# Mutating a minibinder against a Queuovirinae coil containing protein

The target was the coil containing protein from unclassified Queuovirinae.

Target sequence: MQPAGFYRDAKHMIPLGEVSHVEFDQRPDYLNHATIVLTTTTWNADLDCYNNAPYLDGAALEDFMAQYQEYVRIRDAFYFSSPEQ

Starting binder: PRFFEFEIPANSTPREIFEAILRVIRELNIKGIRRILLGPPTPNEGGLLDQTVIFITEDGTYVVRLRARESRHQ

Every structure and effect described here was predicted, and none came from a measurement.

## Round 1: Pro14→Asn/Leu38→Met

The binder's helical Pro14 rested on target Met65 and Ala66, while its strand residue Leu38 paired backbones with target Val22 and touched Phe24. The variant ranked far worse than the start, which remained the working design. No reliable complex emerged. Putting polar Asn against a nonpolar patch may have hurt, but neither mutation was isolated.

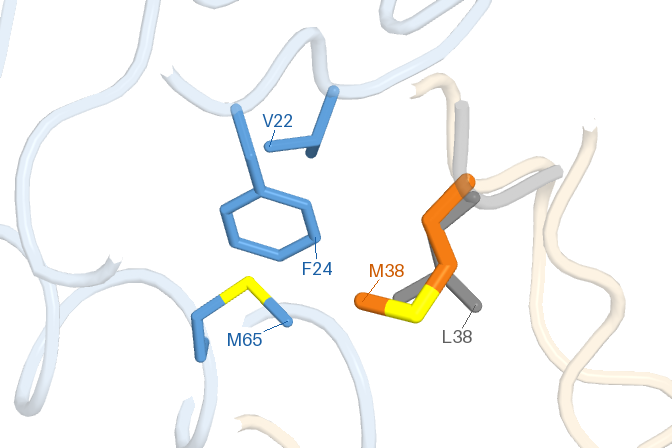
Leu38→Met, with the old side chain gray, the new one orange, and target Val22, Phe24 and Met65 blue. In every panel, a dashed line is a polar contact in that particular model; the text goes by what most predictions agree on, which may be fewer bonds.

## Round 2: Gly46→Asp

Gly46 sat in a binder loop without lasting target contact. The mutation was predicted to be beneficial and entered the working design. Asp46 made no steady contact either, and the contact shifts elsewhere did not explain the gain.

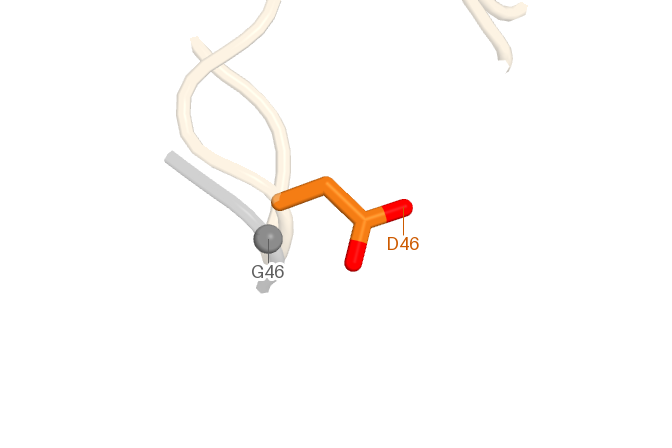
Gly46→Asp, with no target residue near enough to draw.

## Round 3: Ile36→Tyr/Leu49→Gln

On the binder's strands, Ile36 held target Phe24 through backbone pairing and packing, and Leu49 lay against target Gln69 and Arg73. Predicted to be neutral, the pair was not kept. Tyr36 retained its hold and reached target Pro28, while Gln49 still met Arg73 and hydrogen-bonded to the Gln69 backbone. Weaker packing along the binder helix may have offset these additions.

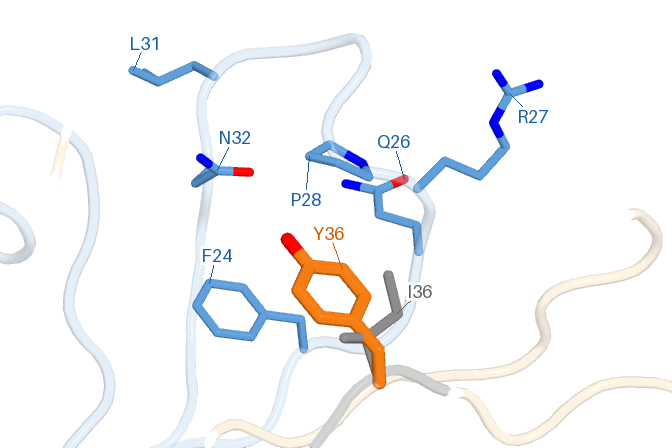
Ile36→Tyr near target Phe24, Gln26, Pro28 and Leu31.

## Round 4: Ile36→Trp/Leu38→Ser

Binder Ile36 and Leu38 paired with the target's strand and both touched its Phe24. This combination was predicted to be highly damaging and was dropped. It gave no convincing pose, perhaps because Ser left Phe24 uncovered or Trp was too large even for a site that had accepted Tyr.

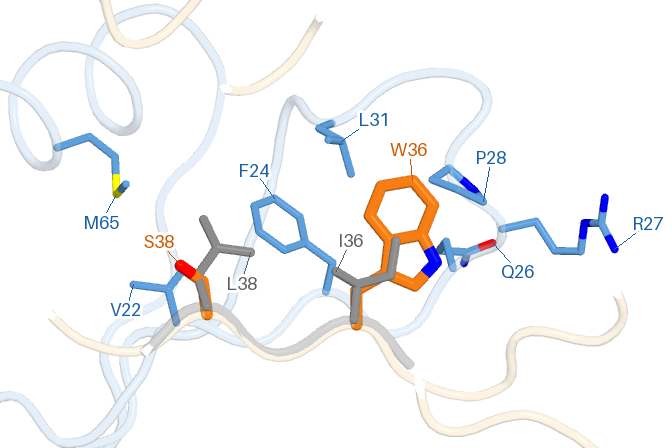
Ile36→Trp/Leu38→Ser overlaid on the earlier pose, near target Val22, Phe24 and Leu31.

## Round 5: Asn11→Asp/Leu22→Phe

The binder's loop residue Asn11 hydrogen-bonded to target Arg73, and its helical Leu22 grazed target Pro28. The variant ranked far worse and was discarded, lacking a dependable pose. Since Asp should suit a neighboring arginine, crowding by Phe seemed the likelier cause.

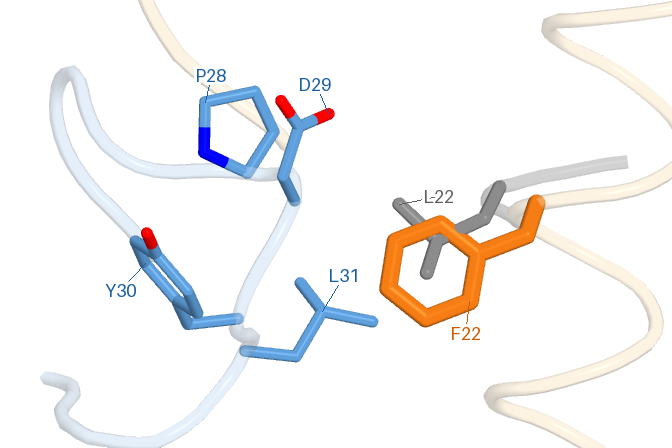
Leu22→Phe beside target Pro28, Asp29, Tyr30 and Leu31.

## Round 6: Asn11→Gly/Arg35→Trp/Leu37→Arg

Binder Asn11 bonded to target Arg73. Along the binder's pairing strand, Arg35 formed a salt bridge with target Glu23 and touched Asp25, and Leu37 covered target His21 and Glu23. The set was predicted to weaken binding greatly and was rejected. Gly11 lost its contact and Trp35 merely leaned on Glu23. Arg37 took over the salt bridge, which apparently could not compensate.

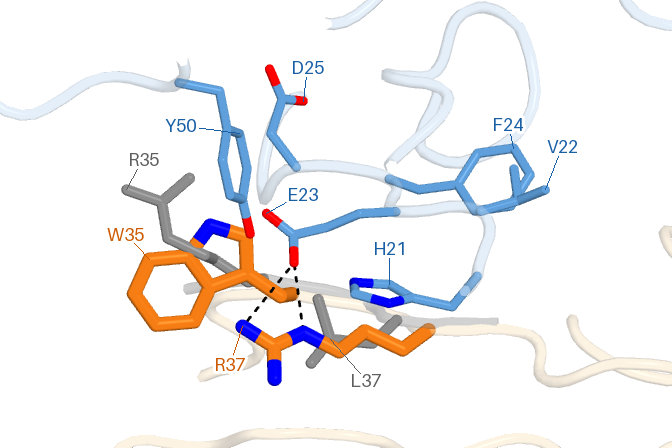
Leu37→Arg and Arg35→Trp near target His21, Glu23, Asp25 and Tyr50.

## Round 7: Ile17→Leu/Ile21→Ser/Leu37→Tyr

From the binder helix, Ile17 brushed target Gln69 and Ile21 met target Leu31, while binder Leu37 lay across target His21 and Glu23. The mutations were predicted to be severely deleterious and were left out. No trustworthy complex formed. Ser21 plausibly removed hydrophobic support, though the other changes could have contributed.

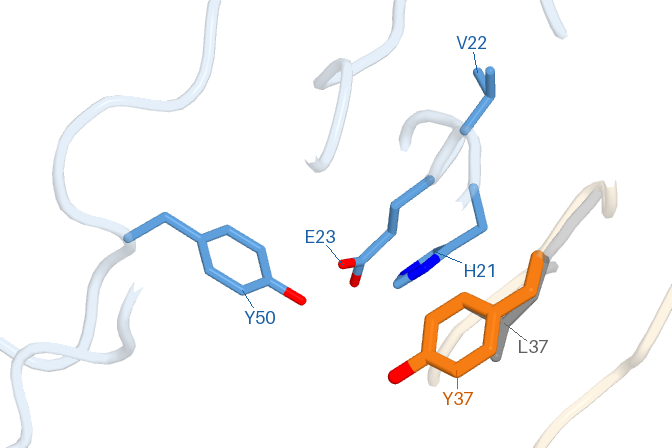
Leu37→Tyr beside target His21, Glu23 and Tyr50.

## Round 8: Arg34→Trp/Arg35→Glu

On the binder strand, Arg34 skimmed target Asp25 and Arg35 paired with target Glu23. The result ranked far worse, so the working design stood. With no credible pose to inspect, charge offered a likely explanation: two positive side chains were lost and a negative one added beside acidic target residues.

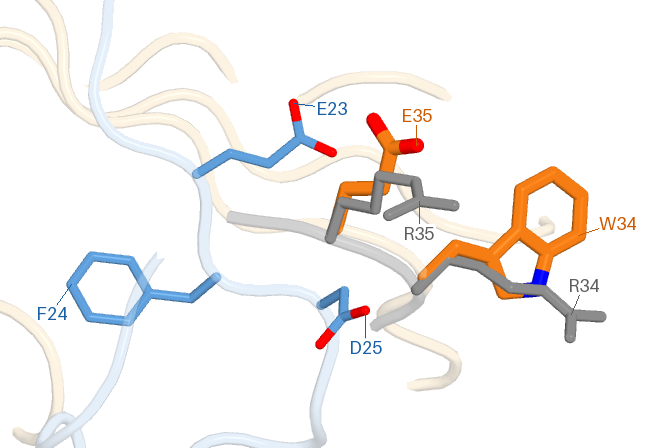
Arg34→Trp/Arg35→Glu overlaid on the earlier pose, near target Glu23, Phe24 and Asp25.

## Round 9: Phe18→Ile/Pro43→Leu

The binder's helical Phe18 sat among target Phe24, Leu31 and Leu61, and its strand residue Pro43 touched target Asp76. This variant was predicted to bind more tightly and became the working design. Ile18 exchanged Leu61 for target Met65, and Leu43 additionally reached target Phe80. Binder Arg15, Ile17 and Ile21 also gained packing, suggesting that the smaller Ile let the helix settle, although either mutation could have driven the gain.

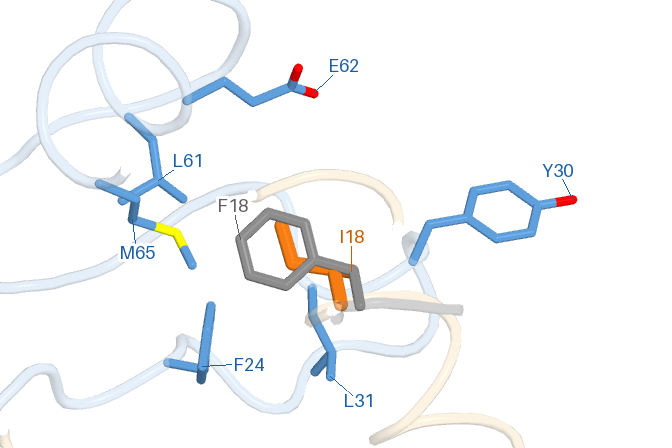
Phe18→Ile among target Phe24, Leu31, Leu61 and Met65.

## Round 10: Asn11→Glu/Glu45→Phe

In the binder's loops, Asn11 now only grazed target Arg73, and Glu45 had no stable partner on the target. The ranking hardly moved, and neither mutation was kept. Glu11 formed a salt bridge with Arg73, while Phe45 stayed unengaged. Charge pairs on loops often gain little because water competes for them, which may have applied here.

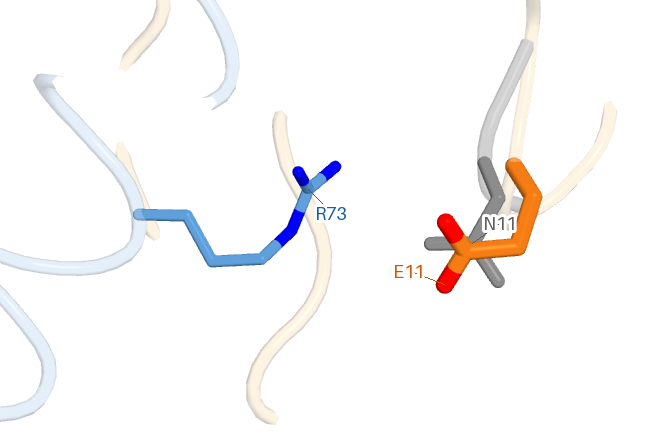
Asn11→Glu beside target Arg73.

## Round 11: Gly39→Leu/Gln51→His

The binder's loop residue Gly39 lightly touched target His21, as its strand residue Gln51 did target Gln69. Together the mutations were predicted to be advantageous, and both were carried forward. His51 settled against Gln69, while Leu39 remained marginal. Binder Leu22, Ile36 and Pro40 picked up target Pro28, Gln26 and Ser20, respectively, so a subtle reseating may have helped despite losses elsewhere.

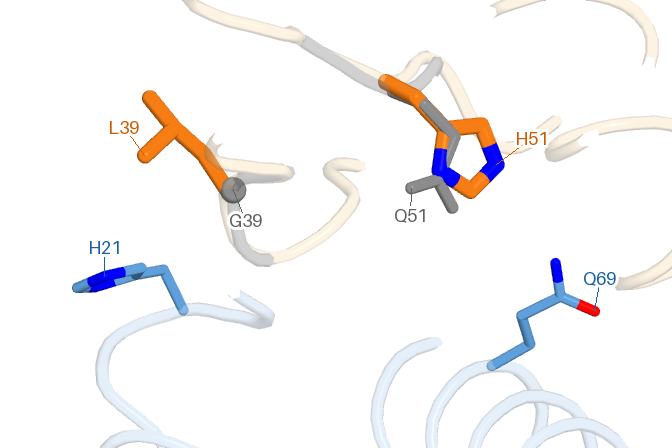
Gln51→His and Gly39→Leu with target Gln69 and His21.

## Round 12: Ile17→Phe/Leu22→Ile/Ile36→Val

Binder Ile17 touched target Met65, Leu22 met target Pro28 and Leu31, and Ile36 contacted target Phe24 and Gln26. The trio was predicted to be tolerated but was not adopted. Phe17 kept Met65, Ile22 kept Leu31, and Val36 preserved the backbone pairing while trading Gln26 for Leu31. These hydrophobic swaps seemed to redistribute packing without improving it.

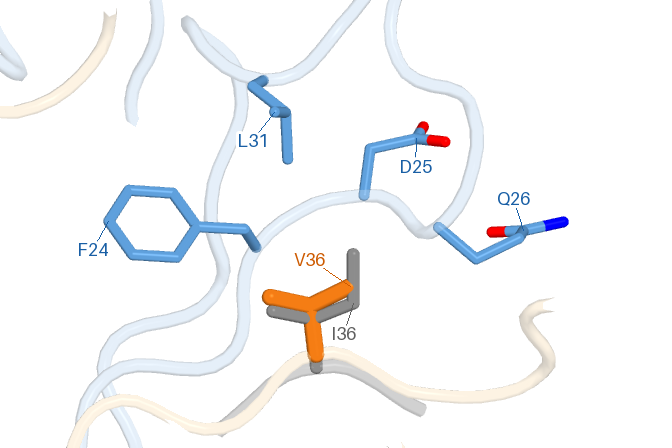
Ile36→Val near target Phe24, Gln26 and Leu31.

## Round 13: Pro14→Trp/Leu22→Ile/Leu38→Val

Binder Pro14 nestled against target Glu62, Met65 and Ala66, Leu22 against target Pro28 and Leu31, and Leu38 engaged target Val22 and Phe24. The variant ranked far worse and was abandoned. Trp14 reached target Phe24 and Leu61, while binder Ile17 and Ile18 lost Met65, and Ile18 also lost Phe24. Because Val38 kept its contacts and Ile22 had been tolerated in round 12, the bulky Trp probably displaced the helix.

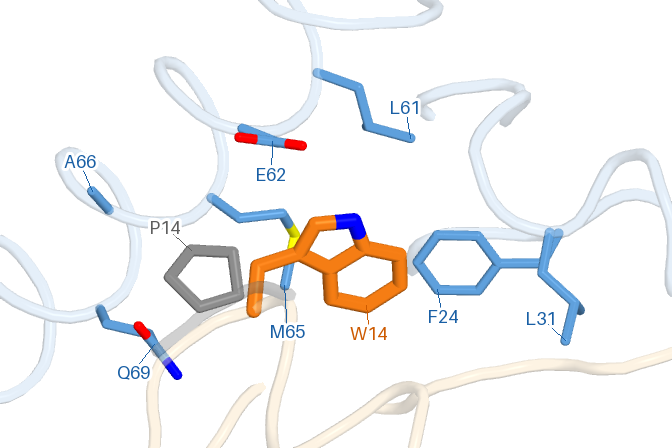
Pro14→Trp among target Phe24, Leu61, Glu62, Met65 and Ala66.

## Round 14: Ile17→Thr/Ile36→Val

Binder Ile17 leaned on target Met65, and Ile36 on target Phe24 and Gln26. The predicted effect was neutral, leaving the working design unchanged. Thr17 only brushed target Gln69, while Val36 maintained pairing and packing with Phe24. The lost contacts therefore looked dispensable.

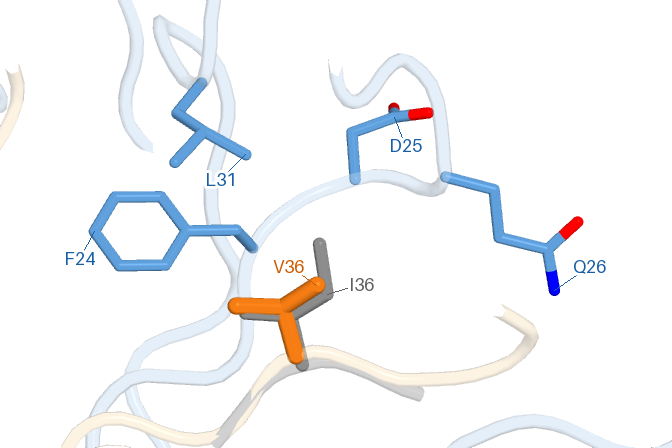
Ile36→Val beside target Phe24, Asp25, Gln26 and Leu31.

## Round 15: Val24→Ala/Lys31→Arg/Ser71→Asp

Neither Val24 in the binder helix nor Lys31 and Ser71 in its loops consistently touched the target. The variant ranked about the same and was set aside. The replacements also stayed off the interface, presumably why they mattered little.

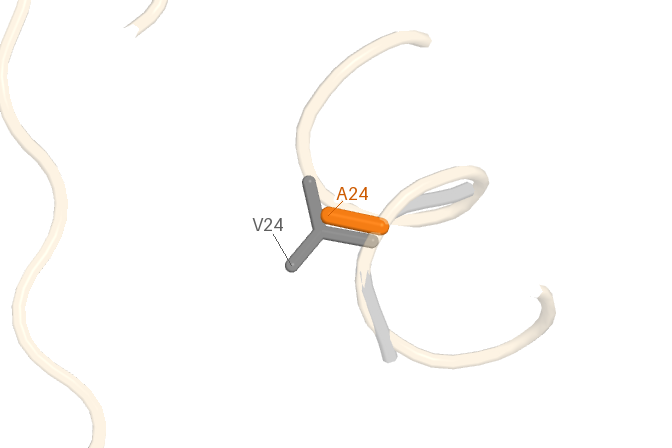
Val24→Ala, with no target residue within drawing range.

## Round 16: Ile17→Val

Binder Ile17 rested against target Met65. Shortening it was predicted to be tolerated, though Ile stayed in the working design. Val17 just grazed target Met65 and Gln69, again suggesting that close packing here contributed little.

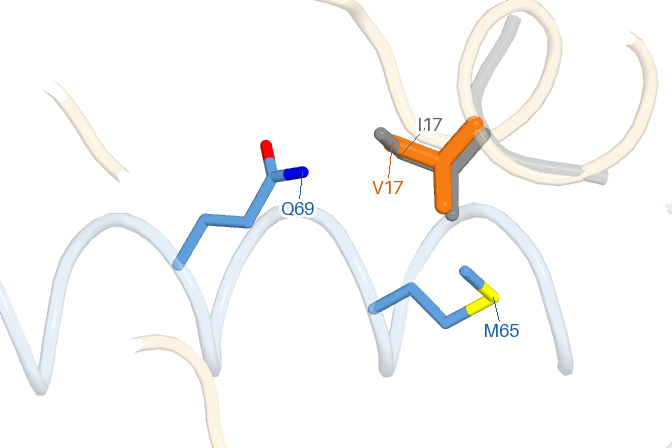
Ile17→Val near target Met65 and Gln69.

## Round 17: Arg15→Lys/Leu49→Tyr/Arg72→Ala

The binder's helical Arg15 formed a salt bridge with target Glu62, its Leu49 touched target Gln69 and Arg73, and its loop residue Arg72 had no regular contact. The set was predicted to strengthen binding and joined the working design. Tyr49 spread across target Val72, Arg73 and Asp76 and hydrogen-bonded to Asp76. Lys15 lost the salt bridge and Ala72 stayed clear, making tyrosine's ring and hydroxyl the likeliest contributors, although it was never tested alone.

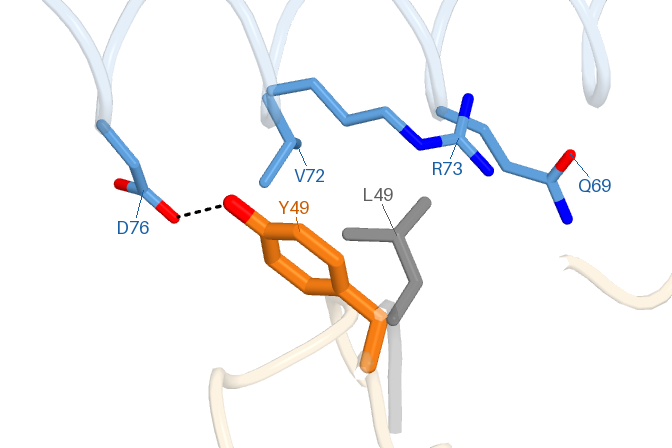
Leu49→Tyr beside target Gln69, Val72, Arg73 and Asp76.

## Round 18: Leu37→Glu

Binder Leu37 covered target His21 and Glu23. The mutant was predicted to bind more weakly, so Leu was retained. Glu37 still touched His21 but placed negative charge near Glu23, and binder Arg35 lost its links to target Glu23 and Tyr50. Repulsion probably disturbed this polar network.

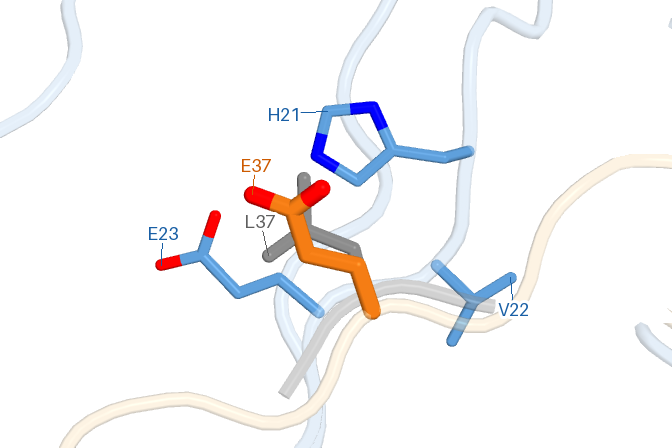
Leu37→Glu near target His21, Val22 and Glu23.

## Round 19: Arg35→Leu

Binder Arg35 formed a salt bridge with target Glu23 and hydrogen-bonded to target Tyr50. Its replacement was predicted to be deleterious and was not kept. Leu35 lay against Glu23 but could supply neither polar interaction, which likely accounted for the decline.

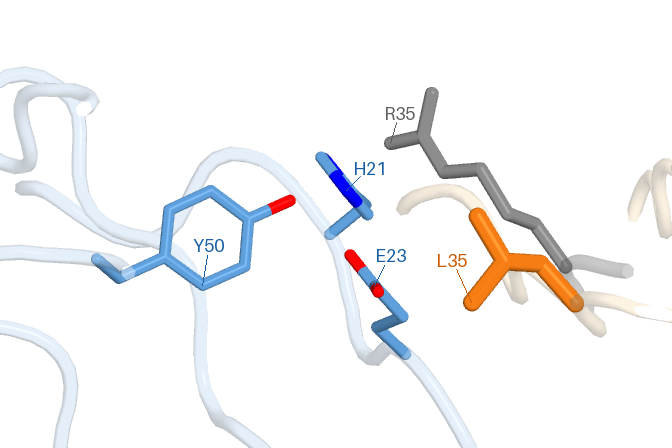
Arg35→Leu beside target His21, Glu23 and Tyr50.

## The resulting design

The best design came from round 17 and ranked far better than the start, with a confidently predicted interface. It carried Arg15→Lys/Phe18→Ile/Gly39→Leu/Pro43→Leu/Gly46→Asp/Leu49→Tyr/Gln51→His/Arg72→Ala.

Final binder: PRFFEFEIPANSTPKEIIEAILRVIRELNIKGIRRILLLPPTLNEDGLYDHTVIFITEDGTYVVRLRARESAHQ

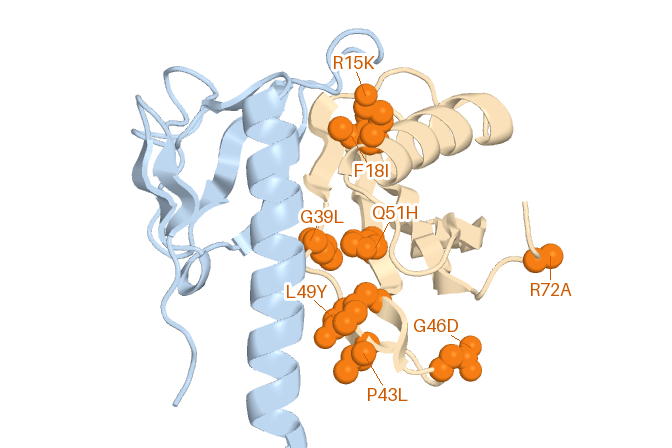
The final complex, with the target pale blue, the binder pale orange and mutated side chains as orange spheres.

## What this target wants from a binder

The predictions favored a binder strand pairing with target Phe24 and Val22 through positions 36 and 38. Position 36 accepted Ile, Val or Tyr. Leu was safest at 38, although its replacements always came with other mutations. Beside target Glu23, the preferred binder residues were positive Arg35 and nonpolar Leu37, each supported by a single mutation.

On the binder helix, the models favored compact Pro14 and aliphatic Ile18, Ile21 and Leu22 over the patch formed by target Phe24, Leu31 and Met65, while position 17 was permissive. Along the target helix from Gln69 to Phe80, binder His51, Tyr49 and Leu43 each added contacts as part of a favorable combination, alongside Pro40 and Pro41 on target Tyr68. Binder Asp46 helped for reasons the contacts left unclear.

The predictions argued most directly against losing binder Arg35 or placing an acid near target Glu23. More tentatively, since these came in combinations, they disfavored Trp at binder positions 14 and 36, Phe at 22, and small polar residues at 14, 21 and 38.